The surface covered by this antibody Fv is formed by two helices and their neighbouring loops, with leucine and tyrosine side chains lying among arginines and glutamates. It belongs to the B5 domain of the phenylalanine--tRNA ligase beta subunit from Shouchella clausii.

Target sequence: RSERVIALDLDKMNERIGTNLSIMEVAALMRRLQFPCEKVGSDLHVTVPHRRGDITIPEDLYEEVARLYGYDELPS

Starting Fv: VH: EVTLKESGPALVKPTQTLTLTCTFSGFSSSTLGINAGWIRQPPGKALEWLANIYFDDDKRYNPSLKNRLTISKDTSKNQVVLTMTNMDPVDTATYYCARLQGLLLAVWGQGTMVTVSS VL: DIQMTQSPSSLSASVGDRVTITCLASEDIQNVLAWYQQKPGKAPKLLIYAADRLQSGVPSRFSGSGSGTDYTLTISSLQPEDFATYYCQQYNDAALTFGGGTKVEIK

Co-folded model of the target and the binder:
């Protein structure tokens, strides 16, 4: 069964969750989650394993990153 | 702002188990959970990473020490606990806890000195 | 594990000097590298993340550069409060590793 691929727009993610992460920092976080990823232009294409059926759109990935980041460092 | 404080014994005898507690305070309503790491530093020597724990109870250990380390958390007390078995004089160090932002050790506690001697 | 080799191990400098510290990784760490400052008796403080991004509140005289395996911390004009030990640390791999440290002392 094929796994879902989500294109993560780095600038949009950083704006949405209030971080300033580099694309390679995000790639390292995806590797920690065991989500294979590949840089495609300015985006990160993330393969989400079947076990994470709750992650279906880019905003779901933004939430995962925010939780790993600890979120309370964001501007109000 | 989030702050961290380490607590535990200052003196441990060889072969004993060390238990250290890191207490987080200063959380806001936007806090998503506890992501923490432990690092140690022998006197006059470099920093050495020990273990990380994340909000979802995912844990990572320094491969050279993983047989001796256990990390856990008590979210109701805002605490992270590190246990290290079979202590030896070479384990004498200052032990720090730190808040993780992703894989980054962003905010550190003041540290607690642990001496291992007979 | 990714080994981090830091040089020099110590240096002496005067206020106003330009100071350069190097860090070599045993493999490509893709700019996922942090620099810390540690003053005696204190915990380390994050200065730079992602190789070249300044942490909030860090003076602009600190800068980071490098890529691949070779990374550099530069202090453009050393100040009295900058006498400390500096550590690099890779966080490209979940098994975090630090350099051996560089002690910057007053001349």
């Amino acid at each position: 069964r094929s796994e879902r691929v989500i294109a993560l727009d780095l600038d949009k993610m950083n704006e949405r969750i209030g971080t300033n992460l580099s694309i390679m920092e995000v790639a390292a976080l995806m590797r920690r989650l065991q989500f294979p990823c590949e840089k495609v232009g300015s985006d990160l294409h993330v393969t989400v394993p079947h076990r994470r059926g709750d992650i279906t759109i880019p905003e779901d990935l933004y939430e995962e990153v925010a939780r790993l980041y600890g979120y309370d460092e964001l501007p109000s | 702002e989030v702050t961290l404080k380490e607590s535990g014994p200052a003196l441990v005898k060889p072969t004993q188990t060390l238990t250290l507690t890191c207490t987080f305070s200063g959380f806001s309503s936007s806090t998503l959970g506890i992501n923490a790491g432990w690092i140690r530093q022998p006197p006059g020597k470099a920093l050495e990473w020990l273990a990380n724990i994340y909000f979802d109870d995912d844990k990572r250990y320094n491969p050279s020490l993983k047989n001796r380390l256990t990390i856990s958390k008590d979210t109701s007390k805002n605490q992270v606990v590190l246990t290290m078995t079979n202590m030896d004089p070479v384990d004498t160090a200052t032990y720090y806890c730190a808040r993780l932002q992703g894989l980054l050790l962003a905010v550190w506690g003041q540290g607690t000195m642990v001496t291992v001697s007979s | 594990d990714i080994q981090m080799t830091q040089s020099p191990s110590s240096l002496s400098a005067s206020v106003g000097d330009r100071v350069t510290i190097t860090c070599l990784a045993s493999e490509d760490i893709q700019n996922v590298l942090a620099w810390y400052q540690q003053k005696p008796g204190k915990a380390p403080k994050l200065l730079i993340y992602a190789a070249d991004r300044l942490q909030s509140g860090v003076p602009s005289r600190f800068s980071g550069s490098g890529s691949g395996t070779d990374y550099t911390l530069t202090i453009s004009s050393l100040q009295p409060e900058d006498f400390a030990t500096y550590y690099c640390q890779q966080y490209n791999d979940a098994a975090l590793t630090f350099g051996g440290g560089t002690k910057v002392e007053i001349k």

All structures and binding effects here are computational predictions, with no experimental measurements behind them. Residues are numbered sequentially along each chain, not by an antibody scheme. Each variant is built from and compared with the parent sequence, the best design so far.

The first variant combines heavy-chain p.Ser30Gly, p.Leu32Ile and p.Asp58Lys. Ser30 grazes target Tyr71 and Asp72, Leu32 rests against target Arg67 and Tyr71, and Asp58 forms a salt bridge with target Arg32. Predicted binding is far weaker. No reliable complex emerges, plausibly because lysine puts a positive charge beside that arginine.

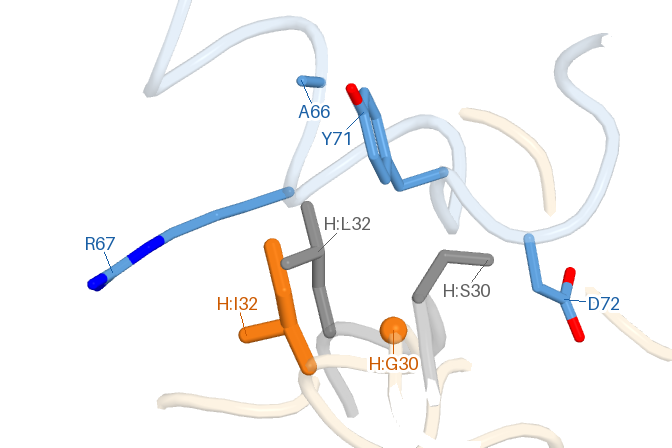
Heavy-chain p.Leu32Ile and p.Ser30Gly overlaid on the parent pose, with old side chains gray, new ones orange, and target Arg67, Tyr71 and Asp72 blue. Throughout, dashed lines are the polar contacts of just the one model drawn; the text counts only contacts that most of the models share.

Heavy-chain p.Asn35Leu and p.Gly102Ala come with light-chain p.Arg53Lys. All three original residues hydrogen-bond to the target backbone: Asn35 at Arg67 and Leu68, Gly102 at Leu68, and Arg53 at Asn20 and Leu21. The variant ranks far worse. Its placement is uncertain, but leucine cannot supply asparagine's side-chain hydrogen bonds, and lysine may replace arginine's poorly.

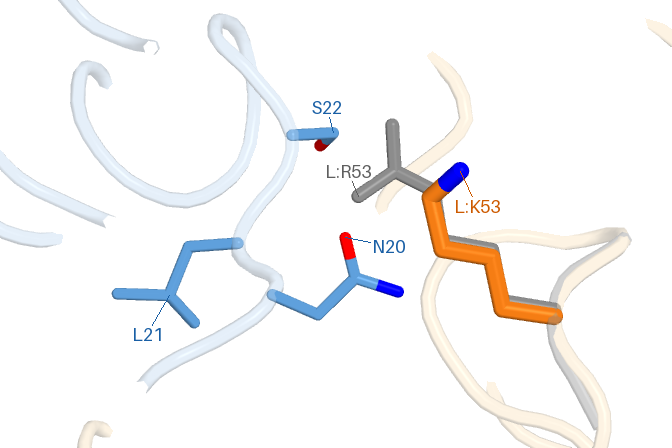
Light-chain p.Arg53Lys overlaid on the parent pose beside target Asn20, Leu21 and Ser22.

Heavy-chain p.Leu32Ser and p.Phe55Tyr change the leucine against target Arg67 and Tyr71 and a phenylalanine against target Arg67 and Leu68. Predicted affinity is higher, and this becomes the parent sequence. Tyr55 keeps the ring's packing and adds a hydrogen bond to target Glu64. That may outweigh Ser32's faint contacts and a lost salt bridge between heavy-chain Arg99 and target Glu73, though neither substitution is tested alone.

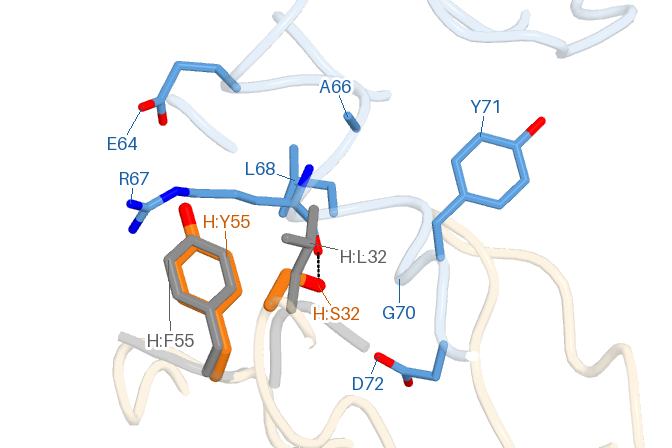
Heavy-chain p.Phe55Tyr and p.Leu32Ser near target Glu64, Arg67, Leu68 and Tyr71.

Next come heavy-chain p.Gly26Val, p.Ser32Tyr and p.Gly102Ala. Gly26 has no lasting contact, Ser32 only brushes the target, and Gly102 bonds backbone to backbone with target Leu68. This variant is predicted to bind more tightly, so all three carry forward. Val26 stays off the interface, Tyr32 lies against target Ala66, Arg67 and Tyr71, and Ala102 keeps the backbone bond while reaching target Leu29. Added packing at either site could explain the gain.

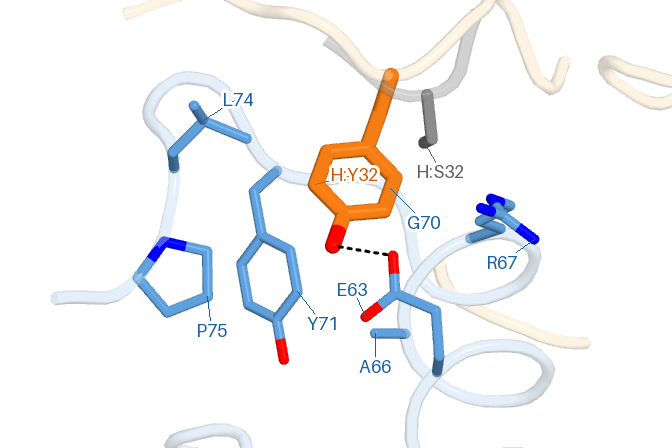
Heavy-chain p.Ser32Tyr beside target Ala66, Arg67 and Tyr71.

Heavy-chain p.Asp58Arg and light-chain p.Tyr49Phe alter the salt-bridge partner of target Arg32 and a framework tyrosine that hydrogen-bonds to target Asn20. Predicted affinity is much lower, with no dependable binding geometry. Arginine facing arginine probably repels, and phenylalanine lacks the bonding hydroxyl.

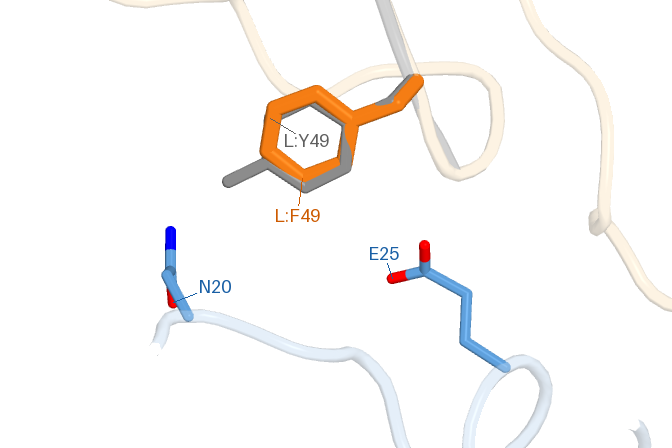
Light-chain p.Tyr49Phe superimposed on the parent pose near target Asn20 and Glu25.

Another variant joins heavy-chain p.Tyr32Glu and p.Gln101Phe to light-chain p.Val32Ile. Tyr32 contacts target Ala66, Arg67 and Tyr71, Gln101 hydrogen-bonds to target Tyr69, and Val32 sits against target Met24 and Glu25. It ranks far worse and cannot be placed reliably. The new charge or added bulk may be responsible, but there are no contacts to judge by.

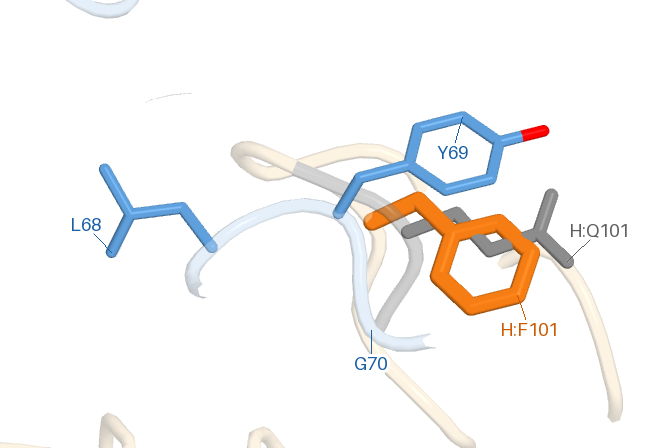
Heavy-chain p.Gln101Phe superimposed on the parent pose near target Leu68, Tyr69 and Gly70.

Heavy-chain p.Thr31Asn and p.Tyr32Ser arrive with light-chain p.Asn31Asp. Of the outgoing residues, only Tyr32 steadily touches the target, around Arg67. Predicted binding is stronger, making this the parent sequence. Heavy-chain Ser32 now meets target Gly70, heavy-chain Asn31 skims target Arg67 and Leu74, and light-chain Asp31 makes no lasting contact. These sparse contacts do not explain the improvement.

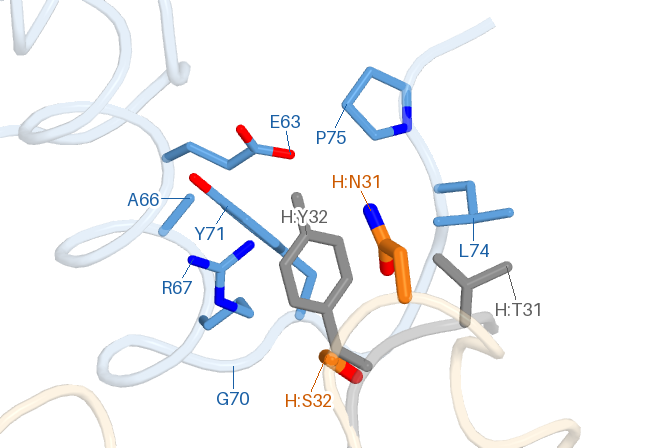
Heavy-chain p.Tyr32Ser and p.Thr31Asn near target Arg67, Gly70, Tyr71 and Leu74.

Heavy-chain p.Asp58Tyr and p.Ala102Trp replace the aspartate paired with target Arg32 and the alanine touching target Leu29 and Leu68. The variant is predicted to bind far more weakly, and its pose is unresolved. Tyrosine cannot form the salt bridge, and tryptophan is probably too large for alanine's place.

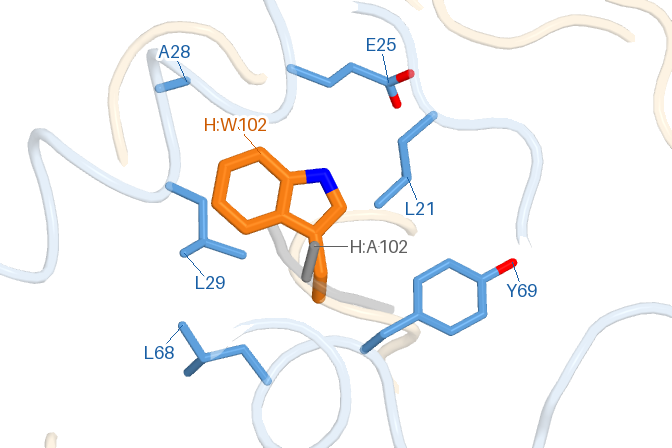
Heavy-chain p.Ala102Trp among target Leu21, Leu29, Leu68 and Tyr69.

Heavy-chain p.Arg60Gln and p.Ala102Val change an arginine bonded to the backbone of target Arg32 and the same alanine beside target Leu29. Predicted affinity is lower. Gln60 touches Arg32 without the hydrogen bond, and heavy-chain Asp58 loses its packing there, while Val102 adds contacts with target Leu21 and Tyr69. The looser hold on Arg32 may be the cost, or valine may crowd its site.

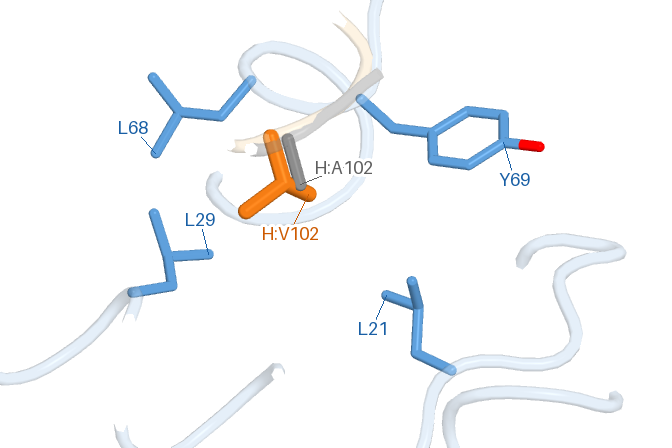
Heavy-chain p.Ala102Val among target Leu21, Leu29, Leu68 and Tyr69.

Heavy-chain p.Arg60Ala is paired with light-chain p.Asn92Tyr, at residues that hydrogen-bond to target Arg32 and Arg31, respectively. The pair ranks worse. Ala60 falls out of contact, and Tyr92 keeps its backbone bond to Arg31 but trades the side-chain bond for packing. Heavy-chain Asn35 also loses its bond to target Leu68. These losses seem to outweigh a new backbone bond between heavy-chain Ala102 and target Tyr69.

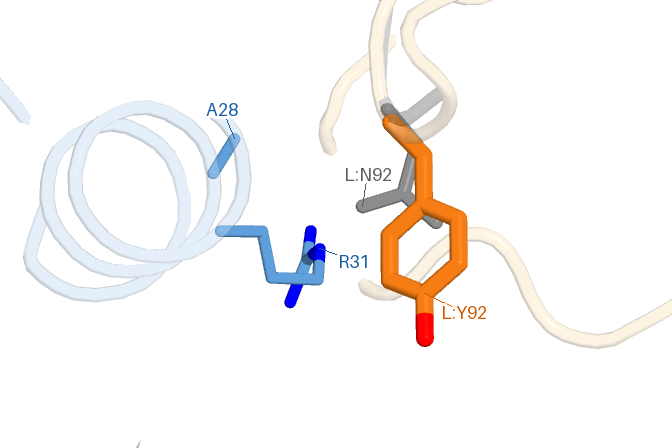
Light-chain p.Asn92Tyr beside target Ala28 and Arg31.

Heavy-chain p.Gln101Ala and p.Ala102Val accompany light-chain p.Tyr49Asn, at positions contacting target Tyr69, Leu29 and Asn20, respectively. Predicted binding is much weaker. Ala101 still touches Tyr69, Val102 again reaches target Leu21 and Tyr69, and Asn49 bonds to target Glu25 instead of Asn20. Releasing Asn20 may contribute, as may the lost bond between heavy-chain Asn35 and target Leu68.

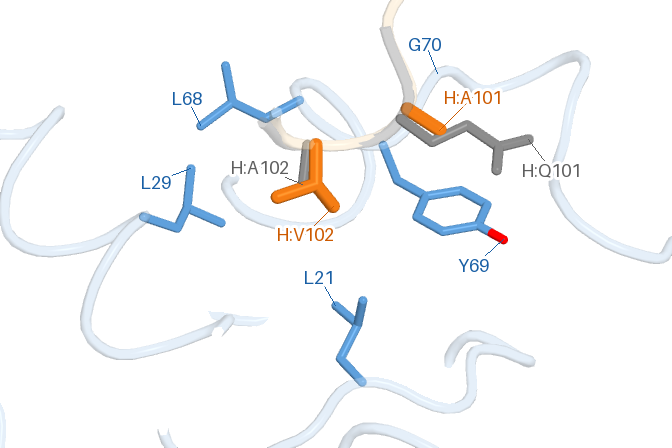
Heavy-chain p.Ala102Val and p.Gln101Ala near target Leu21, Leu29, Leu68 and Tyr69.

In heavy-chain p.Asn31Leu, p.Leu100Ile and p.Leu103Val, the first two positions only graze the target, whereas Leu103 lies across target Ala28, Leu29 and Arg32. This combination is predicted to bind more weakly. Leu31 and Ile100 remain marginal, and Val103 retains only Leu29, suggesting that valine is too short to span this stretch of helix.

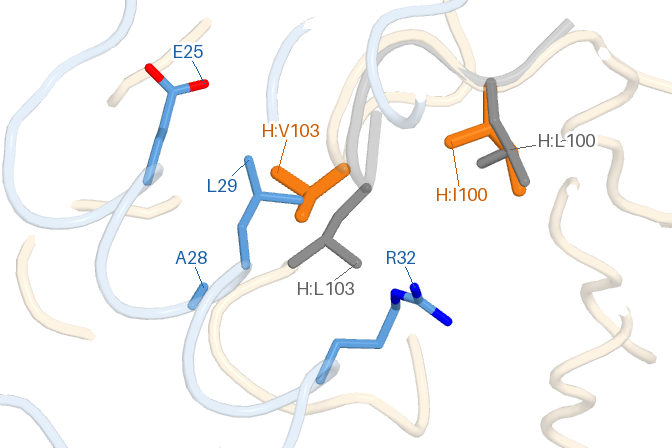
Heavy-chain p.Leu103Val and p.Leu100Ile with target Ala28, Leu29 and Arg32.

Heavy-chain p.Tyr55Phe and p.Arg60Ala, with light-chain p.Tyr49Phe, change the hydrogen-bond partners of target Glu64, Arg32 and Asn20. Predicted affinity is lower. Phe55 still rests on target Arg67 and Leu68, but Ala60 loses contact and Phe49 hardly reaches the target. None keeps its hydrogen bonds, the likely shared cost.

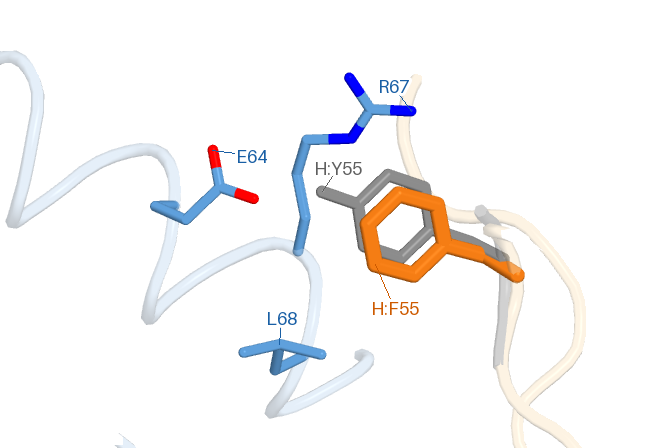
Heavy-chain p.Tyr55Phe beside target Glu64, Arg67 and Leu68.

Heavy-chain p.Ile34Val, p.Gln101Lys and p.Leu103Arg involve a residue without steady contact, the glutamine on target Tyr69, and the leucine across target Ala28, Leu29 and Arg32. The variant ranks much worse, and the Fv shifts. Val34 stays out of contact and Lys101 still meets Tyr69. Arg103 bonds to the backbone of Ala28 but sits near target Arg31, probably exchanging hydrophobic packing for repulsion.

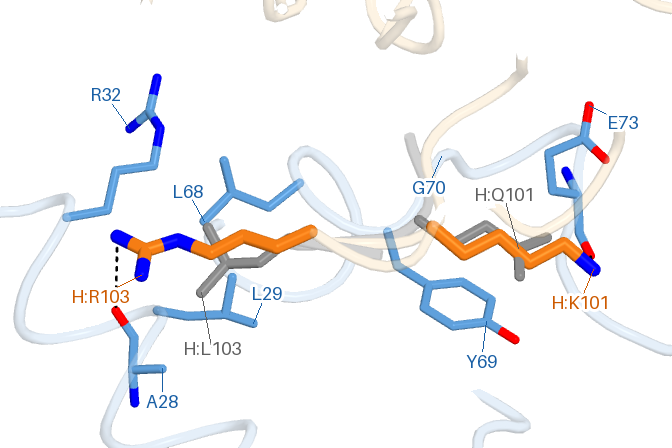
Heavy-chain p.Leu103Arg and p.Gln101Lys near target Ala28, Leu29, Arg32 and Tyr69.

Heavy-chain p.Asn31Thr and p.Tyr55Phe come with light-chain p.Arg53Lys. Asn31 is peripheral, Tyr55 bonds to target Glu64, and Arg53 bonds to the backbone of target Asn20 and Leu21. Predicted affinity is far lower. Thr31 has no steady contact, Phe55 loses the Glu64 bond, and Lys53 keeps a bond to the Asn20 side chain but none to the backbone. Lysine's single amino group apparently cannot replace arginine's broad guanidinium, though the missing hydroxyl may matter too.

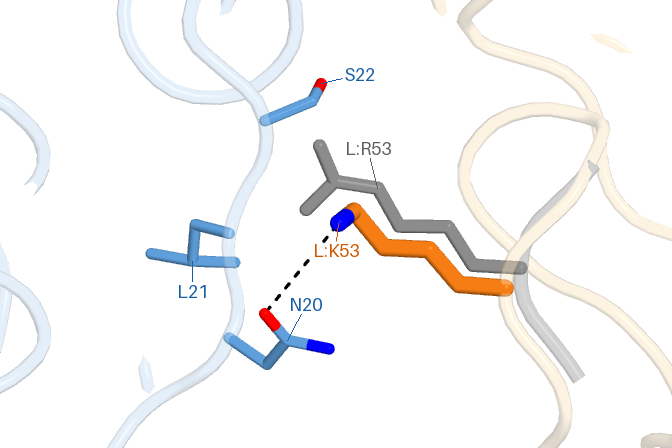
Light-chain p.Arg53Lys beside target Asn20, Leu21 and Ser22.

Heavy-chain p.Asn31Val, at that peripheral position, joins light-chain p.Gln30Met and p.Val32Asn. Gln30 rests on target Met24, and Val32 on both Met24 and Glu25. The Fv is predicted to bind much more weakly. Val31 makes no lasting contact, Met30 stays on Met24, and Asn32 bonds to the backbone of Met24 and Glu25 while packing only against Met24. Burying a polar amide may cost more than those bonds return, although the contacts leave this unsettled.

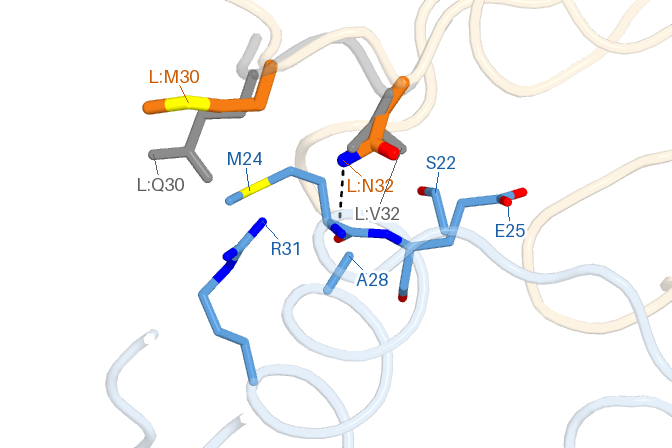
Light-chain p.Val32Asn and p.Gln30Met near target Met24 and Glu25.

The best design overall is the seventh variant: VH: EVTLKESGPALVKPTQTLTLTCTFSVFSSSNSGINAGWIRQPPGKALEWLANIYYDDDKRYNPSLKNRLTISKDTSKNQVVLTMTNMDPVDTATYYCARLQALLLAVWGQGTMVTVSS VL: DIQMTQSPSSLSASVGDRVTITCLASEDIQDVLAWYQQKPGKAPKLLIYAADRLQSGVPSRFSGSGSGTDYTLTISSLQPEDFATYYCQQYNDAALTFGGGTKVEIK

It carries heavy-chain p.Gly26Val, p.Thr31Asn, p.Leu32Ser, p.Phe55Tyr and p.Gly102Ala, plus light-chain p.Asn31Asp. It ranks far better than the start, and its interface is predicted with confidence.

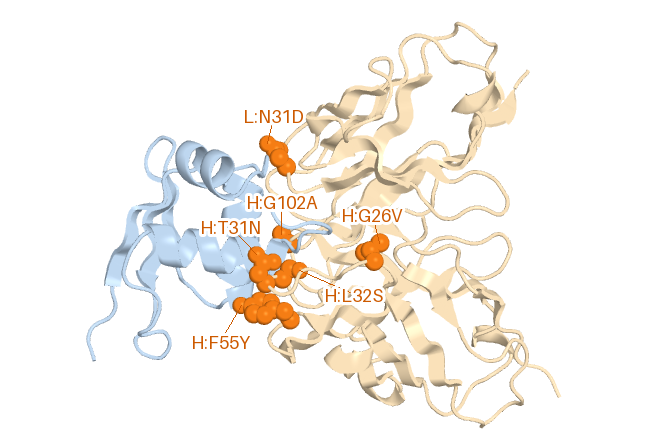
The whole final complex, with the target pale blue, the binder pale orange and side chains that differ from the start as orange spheres.

Because the substitutions come in groups, lessons about single positions are inferences. In the heavy chain, the predictions favor a small Ala102 against target Leu29 and Leu68, with a longer hydrophobic Leu103 beside it. Around them, they favor Asn35 bonding to the target backbone, Gln101 on target Tyr69, Tyr55 offering its hydroxyl to target Glu64, and acidic Asp58 and hydrogen-bonding Arg60 holding target Arg32. Heavy-chain position 32 is less clear, since both serine and tyrosine appear in improved variants.

In the light chain, the predictions favor the hydrogen-bond donors Tyr49 and Arg53 at the target's Asn20 loop, Asn92 bonding to target Arg31, and nonpolar Val32 against target Met24 and Glu25. They argue against positive charge at heavy-chain positions 58 and 103, side chains larger than alanine at heavy-chain position 102, and trading established hydrogen bonds for extra packing.